A tyrosine, set on a helix among methionine and phenylalanine neighbours, marks this site on an SLH domain-containing protein from Bacillales.

The target's sequence: MSSHWAKDMIEVMTNRGMITGYGDGTFRPNETVERQHIAIMFNRVINVTPIQEAVPFQDISSSHPYYEAITQLQRAGIVEGSNGGFHPTAALTRAELAKMIVLGFGLTPGGRSTFQDVTPTHWSYNYIAVLGDLAIVHGDQGSFKPNEPVTRAEFTAMMYRAFNLIQ

The starting design, an 82-residue minibinder with three helices: MAYDWDRNRVYRESIRELRELPRDLRGEPDREEQFARFLFEAFEILGDFMQRARRELPGLPRREVRRPFWRELQRLVDEFQS

Predicted starting complex, target first:
């Protein structure tokens, strides 16, 4: 990845206050996006419908600044935790973002993925497949890289493409 | 009858902020990096706009709230890429 990307992302994040949660006013090159920051940004722009009751995450108290956003996404089945936790400061994976986009935009999972590294038995296959069919994701030389962390640039590009399609 | 967004203060503030982004980012020499910063910042403004508009107009569908902002964003993206 070009170092020009990384330097500019630091400047953008500083000006918007999204980086104030990092404490030093700087932004690391190629910074991945934490699950909690994806949750709040997603919840602001997407309206979701509850389909289940929330089960409290052991690492998200009701005083957590993003409690409402995380809880609403959980009620909609859009985010899940692991081992009882949401893991708010962990990086979101590209497969997880694919699921969030498919469900949040009301798309129907399915179709056929052509990515070499996404097999039909992978839990994210149907989410990645429909996004590929819609040209919302393009991959890199035939690979999707489902378990790699998503970057801020990738998140933004995927969201822009999804909104343009669905509005 | 469609909602008149030109009379809504939250919309006017948000759209002004969006329109100023290209000027605010002119110090960035790399055009691809400038565009990425523009797009990310535009999503931040959109999120803030939609959150504030929801409190003011809870009965409007989100698609209708987002649409006027999104149309301006698309126009700016087209100008940026041309």
């Amino acid at each position: 990845m070009s170092s020009h990307w990384a330097k500019d992302m630091i400047e953008v994040m500083t000006n918007r206050g999204m980086i104030t949660g990092y404490g030093d006013g700087t932004f690391r090159p190629n910074e991945t996006v934490e699950r909690q920051h994806i949750a709040i940004m997603f919840n602001r722009v997407i309206n979701v419908t509850p389909i289940q009751e929330a089960v409290p995450f052991q690492d998200i108290s009701s005083s957590h600044p993003y409690y409402e956003a995380i809880t609403q996404l959980q009620r909609a089945g859009i985010v899940e935790g692991s081992n009882g936790g949401f893991h708010p400061t962990a990086a979101l994976t590209r497969a997880e973002l694919a699921k969030m986009i498919v469900l949040g935009f009301g798309l129907t999972p399915g179709g056929r993925s052509t990515f070499q590294d996404v097999t039909p038995t992978h839990w994210s296959y149907n989410y990645i497949a429909v996004l590929g069919d819609l040209a919302i994701v393009h991959g890199d030389q035939g690979s999707f890289k489902p378990n790699e962390p998503v970057t801020r640039a990738e998140f933004t590009a995927m969201m822009y493409r999804a909104f343009n399609l669905i509005q | 009858m469609a909602y008149d967004w030109d009379r809504n203060r939250v919309y006017r503030e948000s759209i002004r902020e969006l329109r100023e982004l290209p000027r605010d980012l002119r110090g960035e020499p790399d055009r691809e990096e400038q565009f990425a910063r523009f797009l990310f910042e535009a999503f931040e403004i959109l999120g803030d706009f939609m959150q504030r508009a929801r409190r003011e107009l809870p009965g409007l569908p989100r698609r209708e709230v987002r649409r006027p902002f999104w149309r301006e964003l698309q126009r700016l993206v087209d100008e940026f890429q041309s």

That tyrosine is the target's Tyr160, and the binder approaches it with its second and third helices. Every replacement is made in the binder, and each mutant is built on and compared with the current lead, initially the starting design. All structures and outcomes here reflect a computed view of the interface, not laboratory measurements.

Problem: Does Phe43Gln represent an improvement in binding?

Solution: No, a large regression is predicted. Phe43, on the binder's second helix, rests against target Met159, Tyr160 and Phe163. With glutamine, the binder cannot be placed reliably, probably because a polar amide is a poor substitute for a ring on this greasy patch.

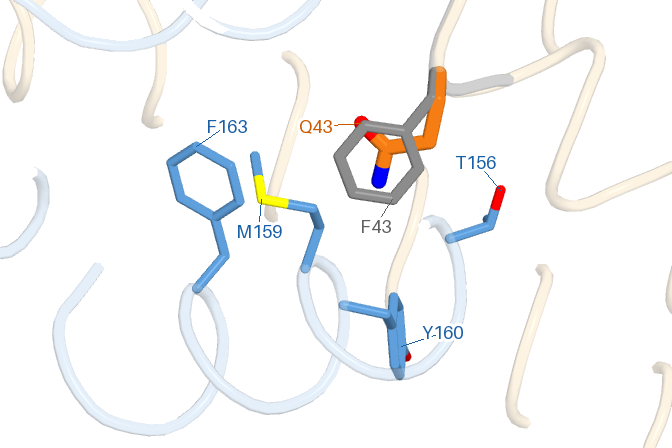
Phe43Gln is overlaid on the lead's pose, with the old side chain gray, the new one orange, and target Met159, Tyr160 and Phe163 blue. Only one of the repeated predictions is pictured each time, with dashes for its possible hydrogen bonds; the text goes by what most predictions agree on, which may be fewer bonds.

Problem: What happens to binding if we go with Trp70Leu?

Solution: Predicted binding is roughly unchanged, so the lead stays. On the third helix, Trp70 touches target Tyr160, Phe163 and Gln167 and hydrogen-bonds to Asn164. Leucine keeps only Phe163, but the binder shifts, bringing its Ala36 to target Ala153 and its Arg37 and Phe40 to target Phe27. These gains may offset the losses.

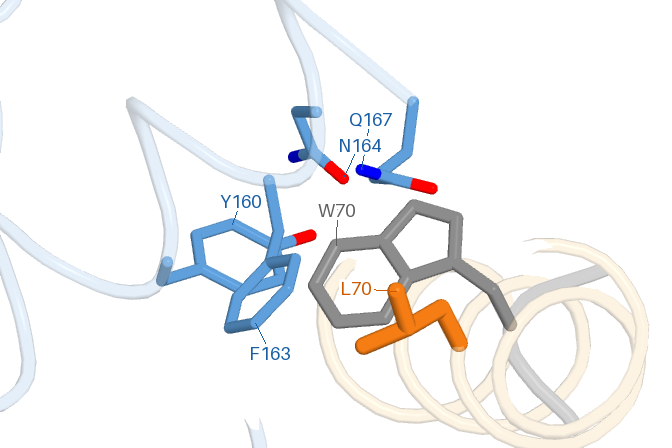
Trp70Leu is shown beside target Tyr160, Phe163, Asn164 and Gln167.

Problem: Were the binder to carry Leu39His, how would it fare against the current lead?

Solution: Far worse, by prediction. Leu39, on the second helix, lies against target Thr156 and Tyr160, and the mutant has no dependable bound arrangement. Histidine's flat, polar ring presumably fits badly where leucine offers branched hydrocarbon.

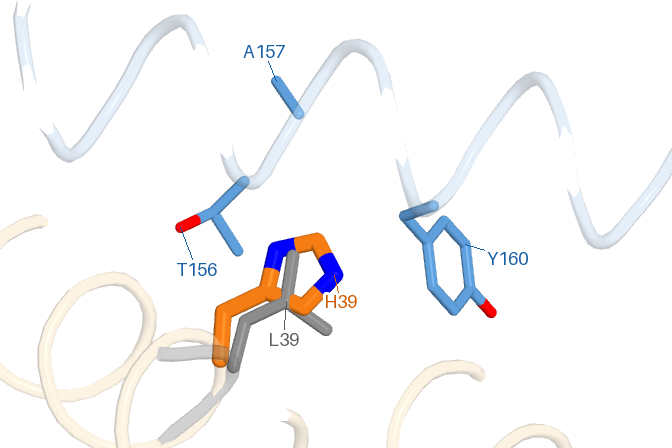
Leu39His is overlaid on the lead's pose near target Thr156, Ala157 and Tyr160.

Problem: Does Glu44Asp+Met50Glu+Arg63Met still hold onto the target as well as before?

Solution: No, it is expected to hold less well, and its placement is uncertain. In the lead's second helix, Glu44 meets target Met18 and Met50 meets target Val45, while third-helix Arg63 only grazes target Ile166 and Gln167. A charge facing valine could be costly, but no replacement is tested alone.

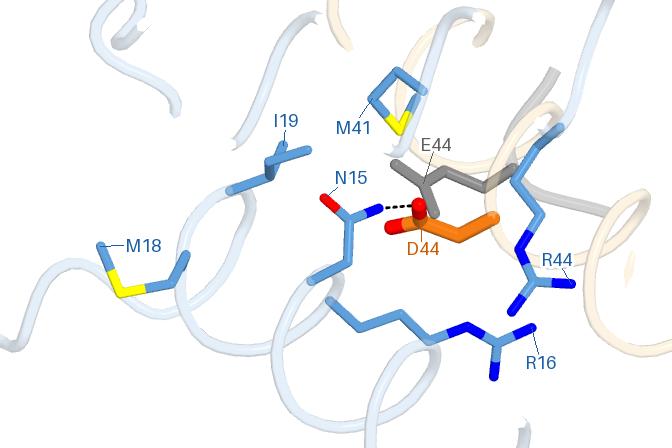
Glu44Asp appears with target Arg16, Met18, Ile19 and Met41.

Problem: Would Glu28Ile+Phe40Arg+Gln74Glu hurt the binder's grip?

Solution: Yes, the modelled grip weakens greatly, and no trustworthy complex emerges. Binder Glu28, in a loop, sits near the like charge of target Asp8, and third-helix Gln74 hydrogen-bonds to target Asn164. Second-helix Phe40 nestles among target Met9, Val12, Met13, Met41, Arg152 and Thr156. Putting arginine into that largely nonpolar pocket, beside another arginine, is a plausible cause, though the effects cannot be separated.

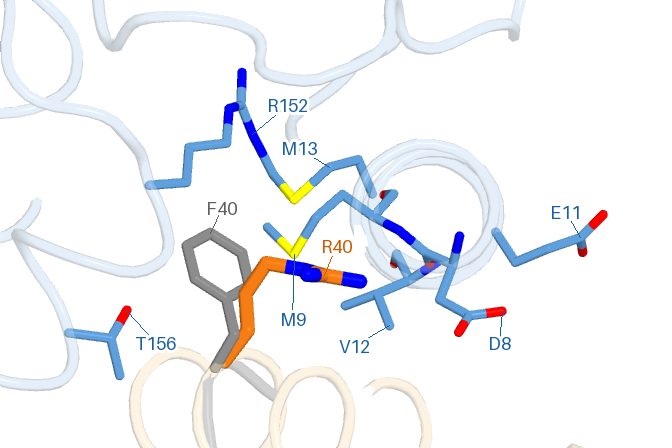
Phe40Arg is overlaid on the lead's pose among target Met9, Val12, Met13, Arg152 and Thr156.

Problem: Is binding enhanced by Phe43Arg?

Solution: No, computed binding is sharply diminished. Phenylalanine's contacts with target Met159, Tyr160 and Phe163 give way to an uncertain placement. Arginine is long enough, but its charged tip apparently suits this patch as poorly as glutamine's amide.

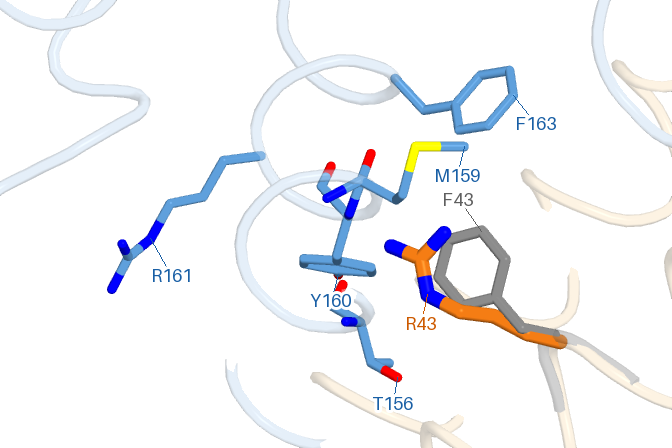
Phe43Arg is overlaid on the lead's pose beside target Met159, Tyr160, Arg161 and Phe163.

Problem: Is Ala36Asp an improvement in binding?

Solution: Yes, a predicted improvement, and it becomes the current lead. This second-helix position leaves target Trp5 for Ala153 as the binder shifts, and binder Arg37 and Phe40 gain target Phe27. The larger, polar side chain may favor the new seating. Trp70Leu makes similar gains, but here the tryptophan is retained.

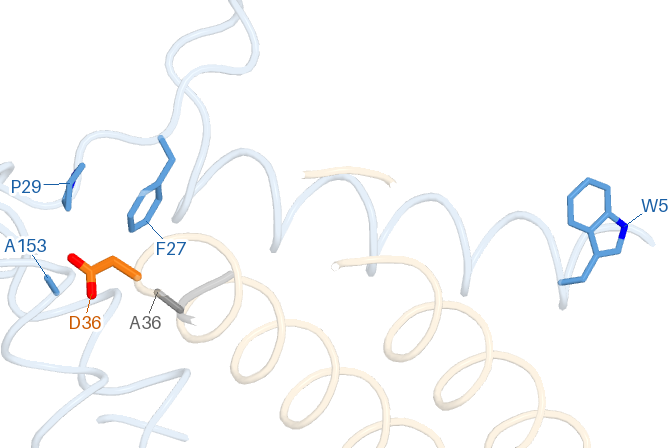
Ala36Asp is drawn with target Trp5, Phe27, Pro29 and Ala153.

Problem: What happens to binding with Phe43Asp?

Solution: It is predicted to get much weaker. In the current lead, Phe43 covers target Thr156, Met159, Tyr160 and Phe163, whereas the mutant finds no convincing fit. Neutral polar, positive and negative replacements all fare badly, suggesting a need for hydrophobic bulk.

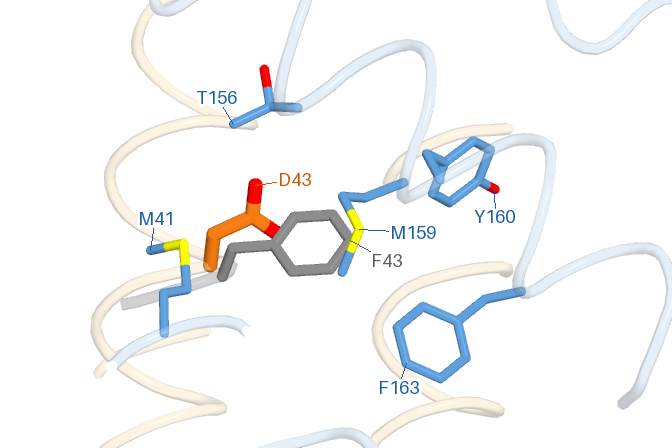
Phe43Asp is overlaid on the lead's pose near target Thr156, Met159, Tyr160 and Phe163.

Problem: Were the binder to carry Glu44Met+Arg66Met+Val77Met, how would it fare?

Solution: It is expected to do worse than the current lead. Binder position 44 keeps target Arg16 and Met41 and adds Ile19. On the third helix, Met77 preserves contact with target Tyr160, while Met66 keeps target Phe163 but loses arginine's hydrogen bond to the Val45 backbone. Binder Met50 also leaves target Val45, and binder Arg62 loses its bond to the target's Ile46 backbone. Loosening along this edge may outweigh the gain.

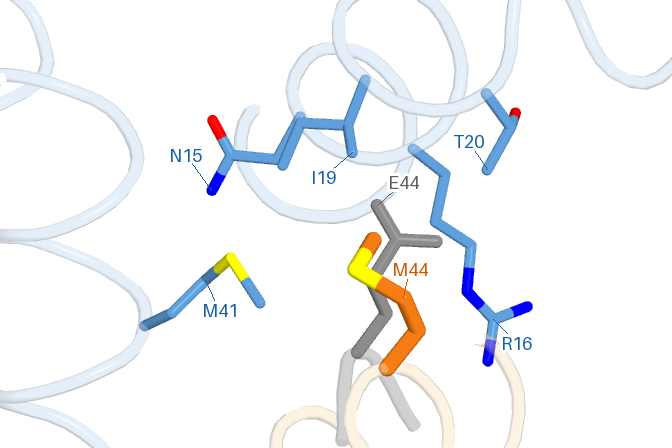
Glu44Met is shown with target Arg16, Ile19 and Met41.

Problem: Does Glu44Leu hold onto the target as well as before?

Solution: Yes, and even better in the prediction, making it the current lead. Glutamate lies against target Arg16 and Met41, whereas leucine meets Ile19 and Met41, plausibly a better match of nonpolar surfaces. Binder Asp36 also gains target Pro29, while binder Arg62 stops leaning on target Ile46. Methionine reaches target Ile19 too, so the previous setback may stem from its companion replacements.

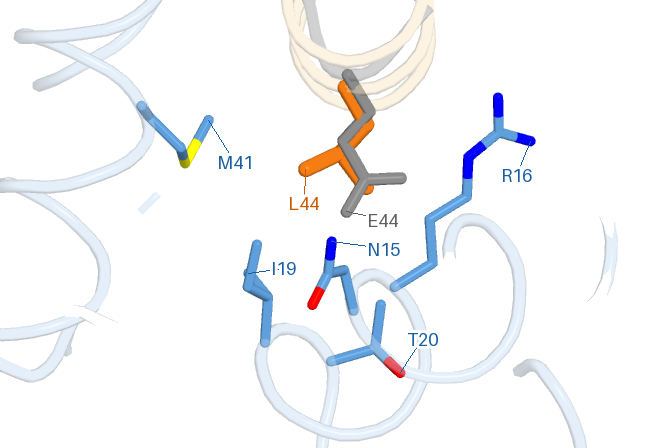
Glu44Leu is shown with target Arg16, Ile19 and Met41.

Problem: Would Arg9Pro hurt the binder's grip?

Solution: Yes, it weakens predicted binding. Arg9, on the first helix, leans against target Trp5, while proline makes no lasting target contact. Lacking a backbone amide hydrogen, proline may also disturb the helix.

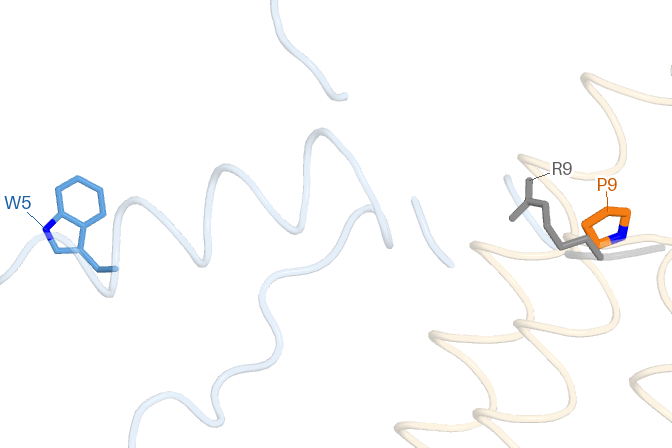
Arg9Pro appears beside target Trp5.

Problem: Is binding enhanced by Asp36Ala+Ile45Leu+Arg66Gln?

Solution: No, modelled binding is greatly diminished. Binder position 36 trades target Pro29 and Ala153 for Phe27, and second-helix position 45 loses its faint touch on target Arg16. Binder Gln66 retains target Phe163 but not the Val45 backbone bond, although binder Arg62 regains target Ile46. Undoing Ala36Asp and losing that bond could both contribute.

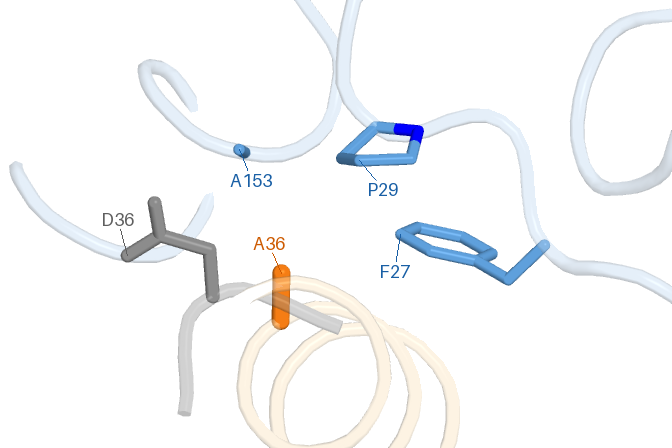
Asp36Ala is drawn with target Phe27, Pro29 and Ala153.

Problem: Does Asp48Pro represent an improvement?

Solution: No, it is a severe predicted regression. Second-helix Asp48 touches target Val12 and forms salt bridges with target Arg16 and Arg44, of which proline keeps only Val12. Binder Asp36 also loses target Pro29. New contacts, from binder Leu44 to target Arg16 and a salt bridge from binder Arg52 to target Asp8, apparently cannot compensate. Lost charge pairing and helix distortion are both plausible causes.

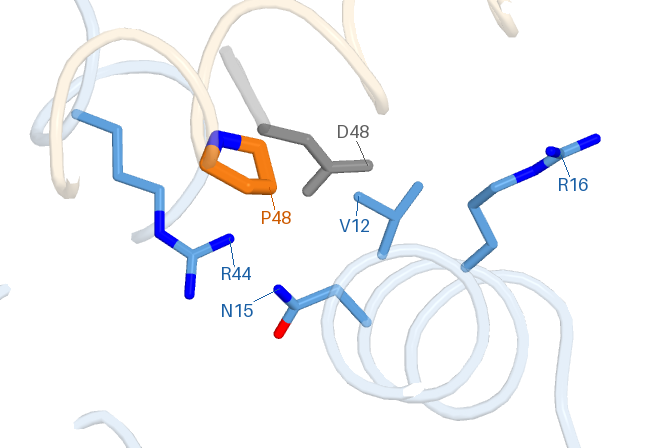
Asp48Pro appears with target Val12, Arg16 and Arg44.

Problem: What happens if we go with Asp36Gln?

Solution: Nothing much; computed binding is about the same, and aspartate stays. Both side chains touch target Pro29 and Ala153, suggesting that reach or polarity matters more here than negative charge.

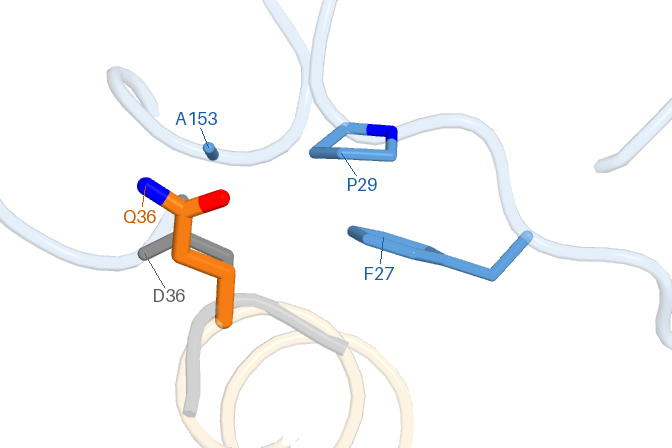
Asp36Gln is drawn with target Phe27, Pro29 and Ala153.

Problem: Were the binder to carry Asp24Glu+Glu41Leu+Arg62Tyr, how would it fare?

Solution: It is predicted to do better, and becomes the current lead. First-helix Glu24 reaches target Trp5, where aspartate has no stable contact. Second-helix position 41 swaps a glancing touch on target Phe27 for one on Met9. Third-helix Arg62 hydrogen-bonds to the backbone of target Asn43 and Ile46 and touches Asn47, whereas tyrosine lies along Val45, Ile46 and Asn47. The binder shifts, and its Arg37 gains target Pro29. Broader packing may explain the gain, but no single replacement can be credited.

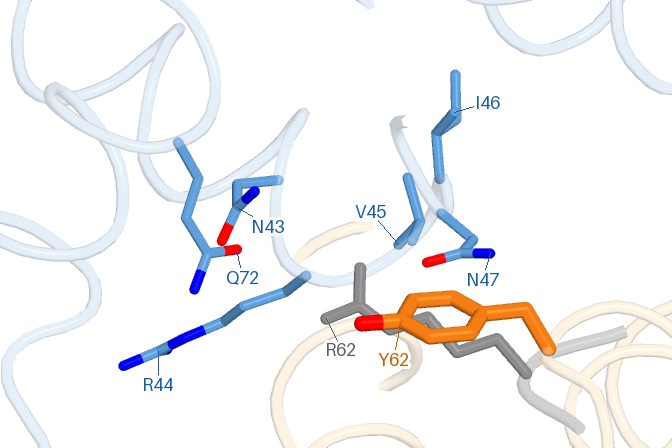
Arg62Tyr is shown beside target Asn43, Val45, Ile46 and Asn47.

The best design overall carries Asp24Glu+Ala36Asp+Glu41Leu+Glu44Leu+Arg62Tyr. It is predicted to bind far better than the starting design, with a confidently modelled interface.

Its sequence: MAYDWDRNRVYRESIRELRELPRELRGEPDREEQFDRFLFLAFLILGDFMQRARRELPGLPYREVRRPFWRELQRLVDEFQS

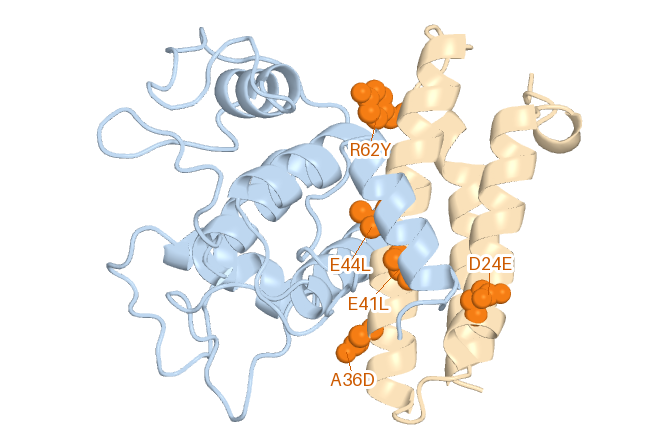
The whole final complex shows the target in pale blue and the binder in pale orange, with side chains that differ from the start as orange spheres.

Against this target, the predictions favor a hydrophobic face on the binder's second helix. Binder Phe43 and Leu39 cover the patch around target Tyr160, and binder Leu44 suits target Ile19 and Met41. Binder Phe40, changed only in combination, fills the space among target Phe27, Met41, Arg152 and Thr156. At binder position 36, aspartate is favored over alanine, and glutamine serves about equally.

Around that core, the favored designs keep polar links from binder Asp48 to target Arg16 and from binder Arg66 to the target's Val45 backbone, though the arginine is never tested alone. Binder Glu24, Leu41 and Tyr62 are supported as a set, and position 70 tolerates leucine in place of tryptophan. The predictions argue against polar or charged side chains at binder positions 39 and 43, probably also at 40, and against proline at helical positions 9 and 48.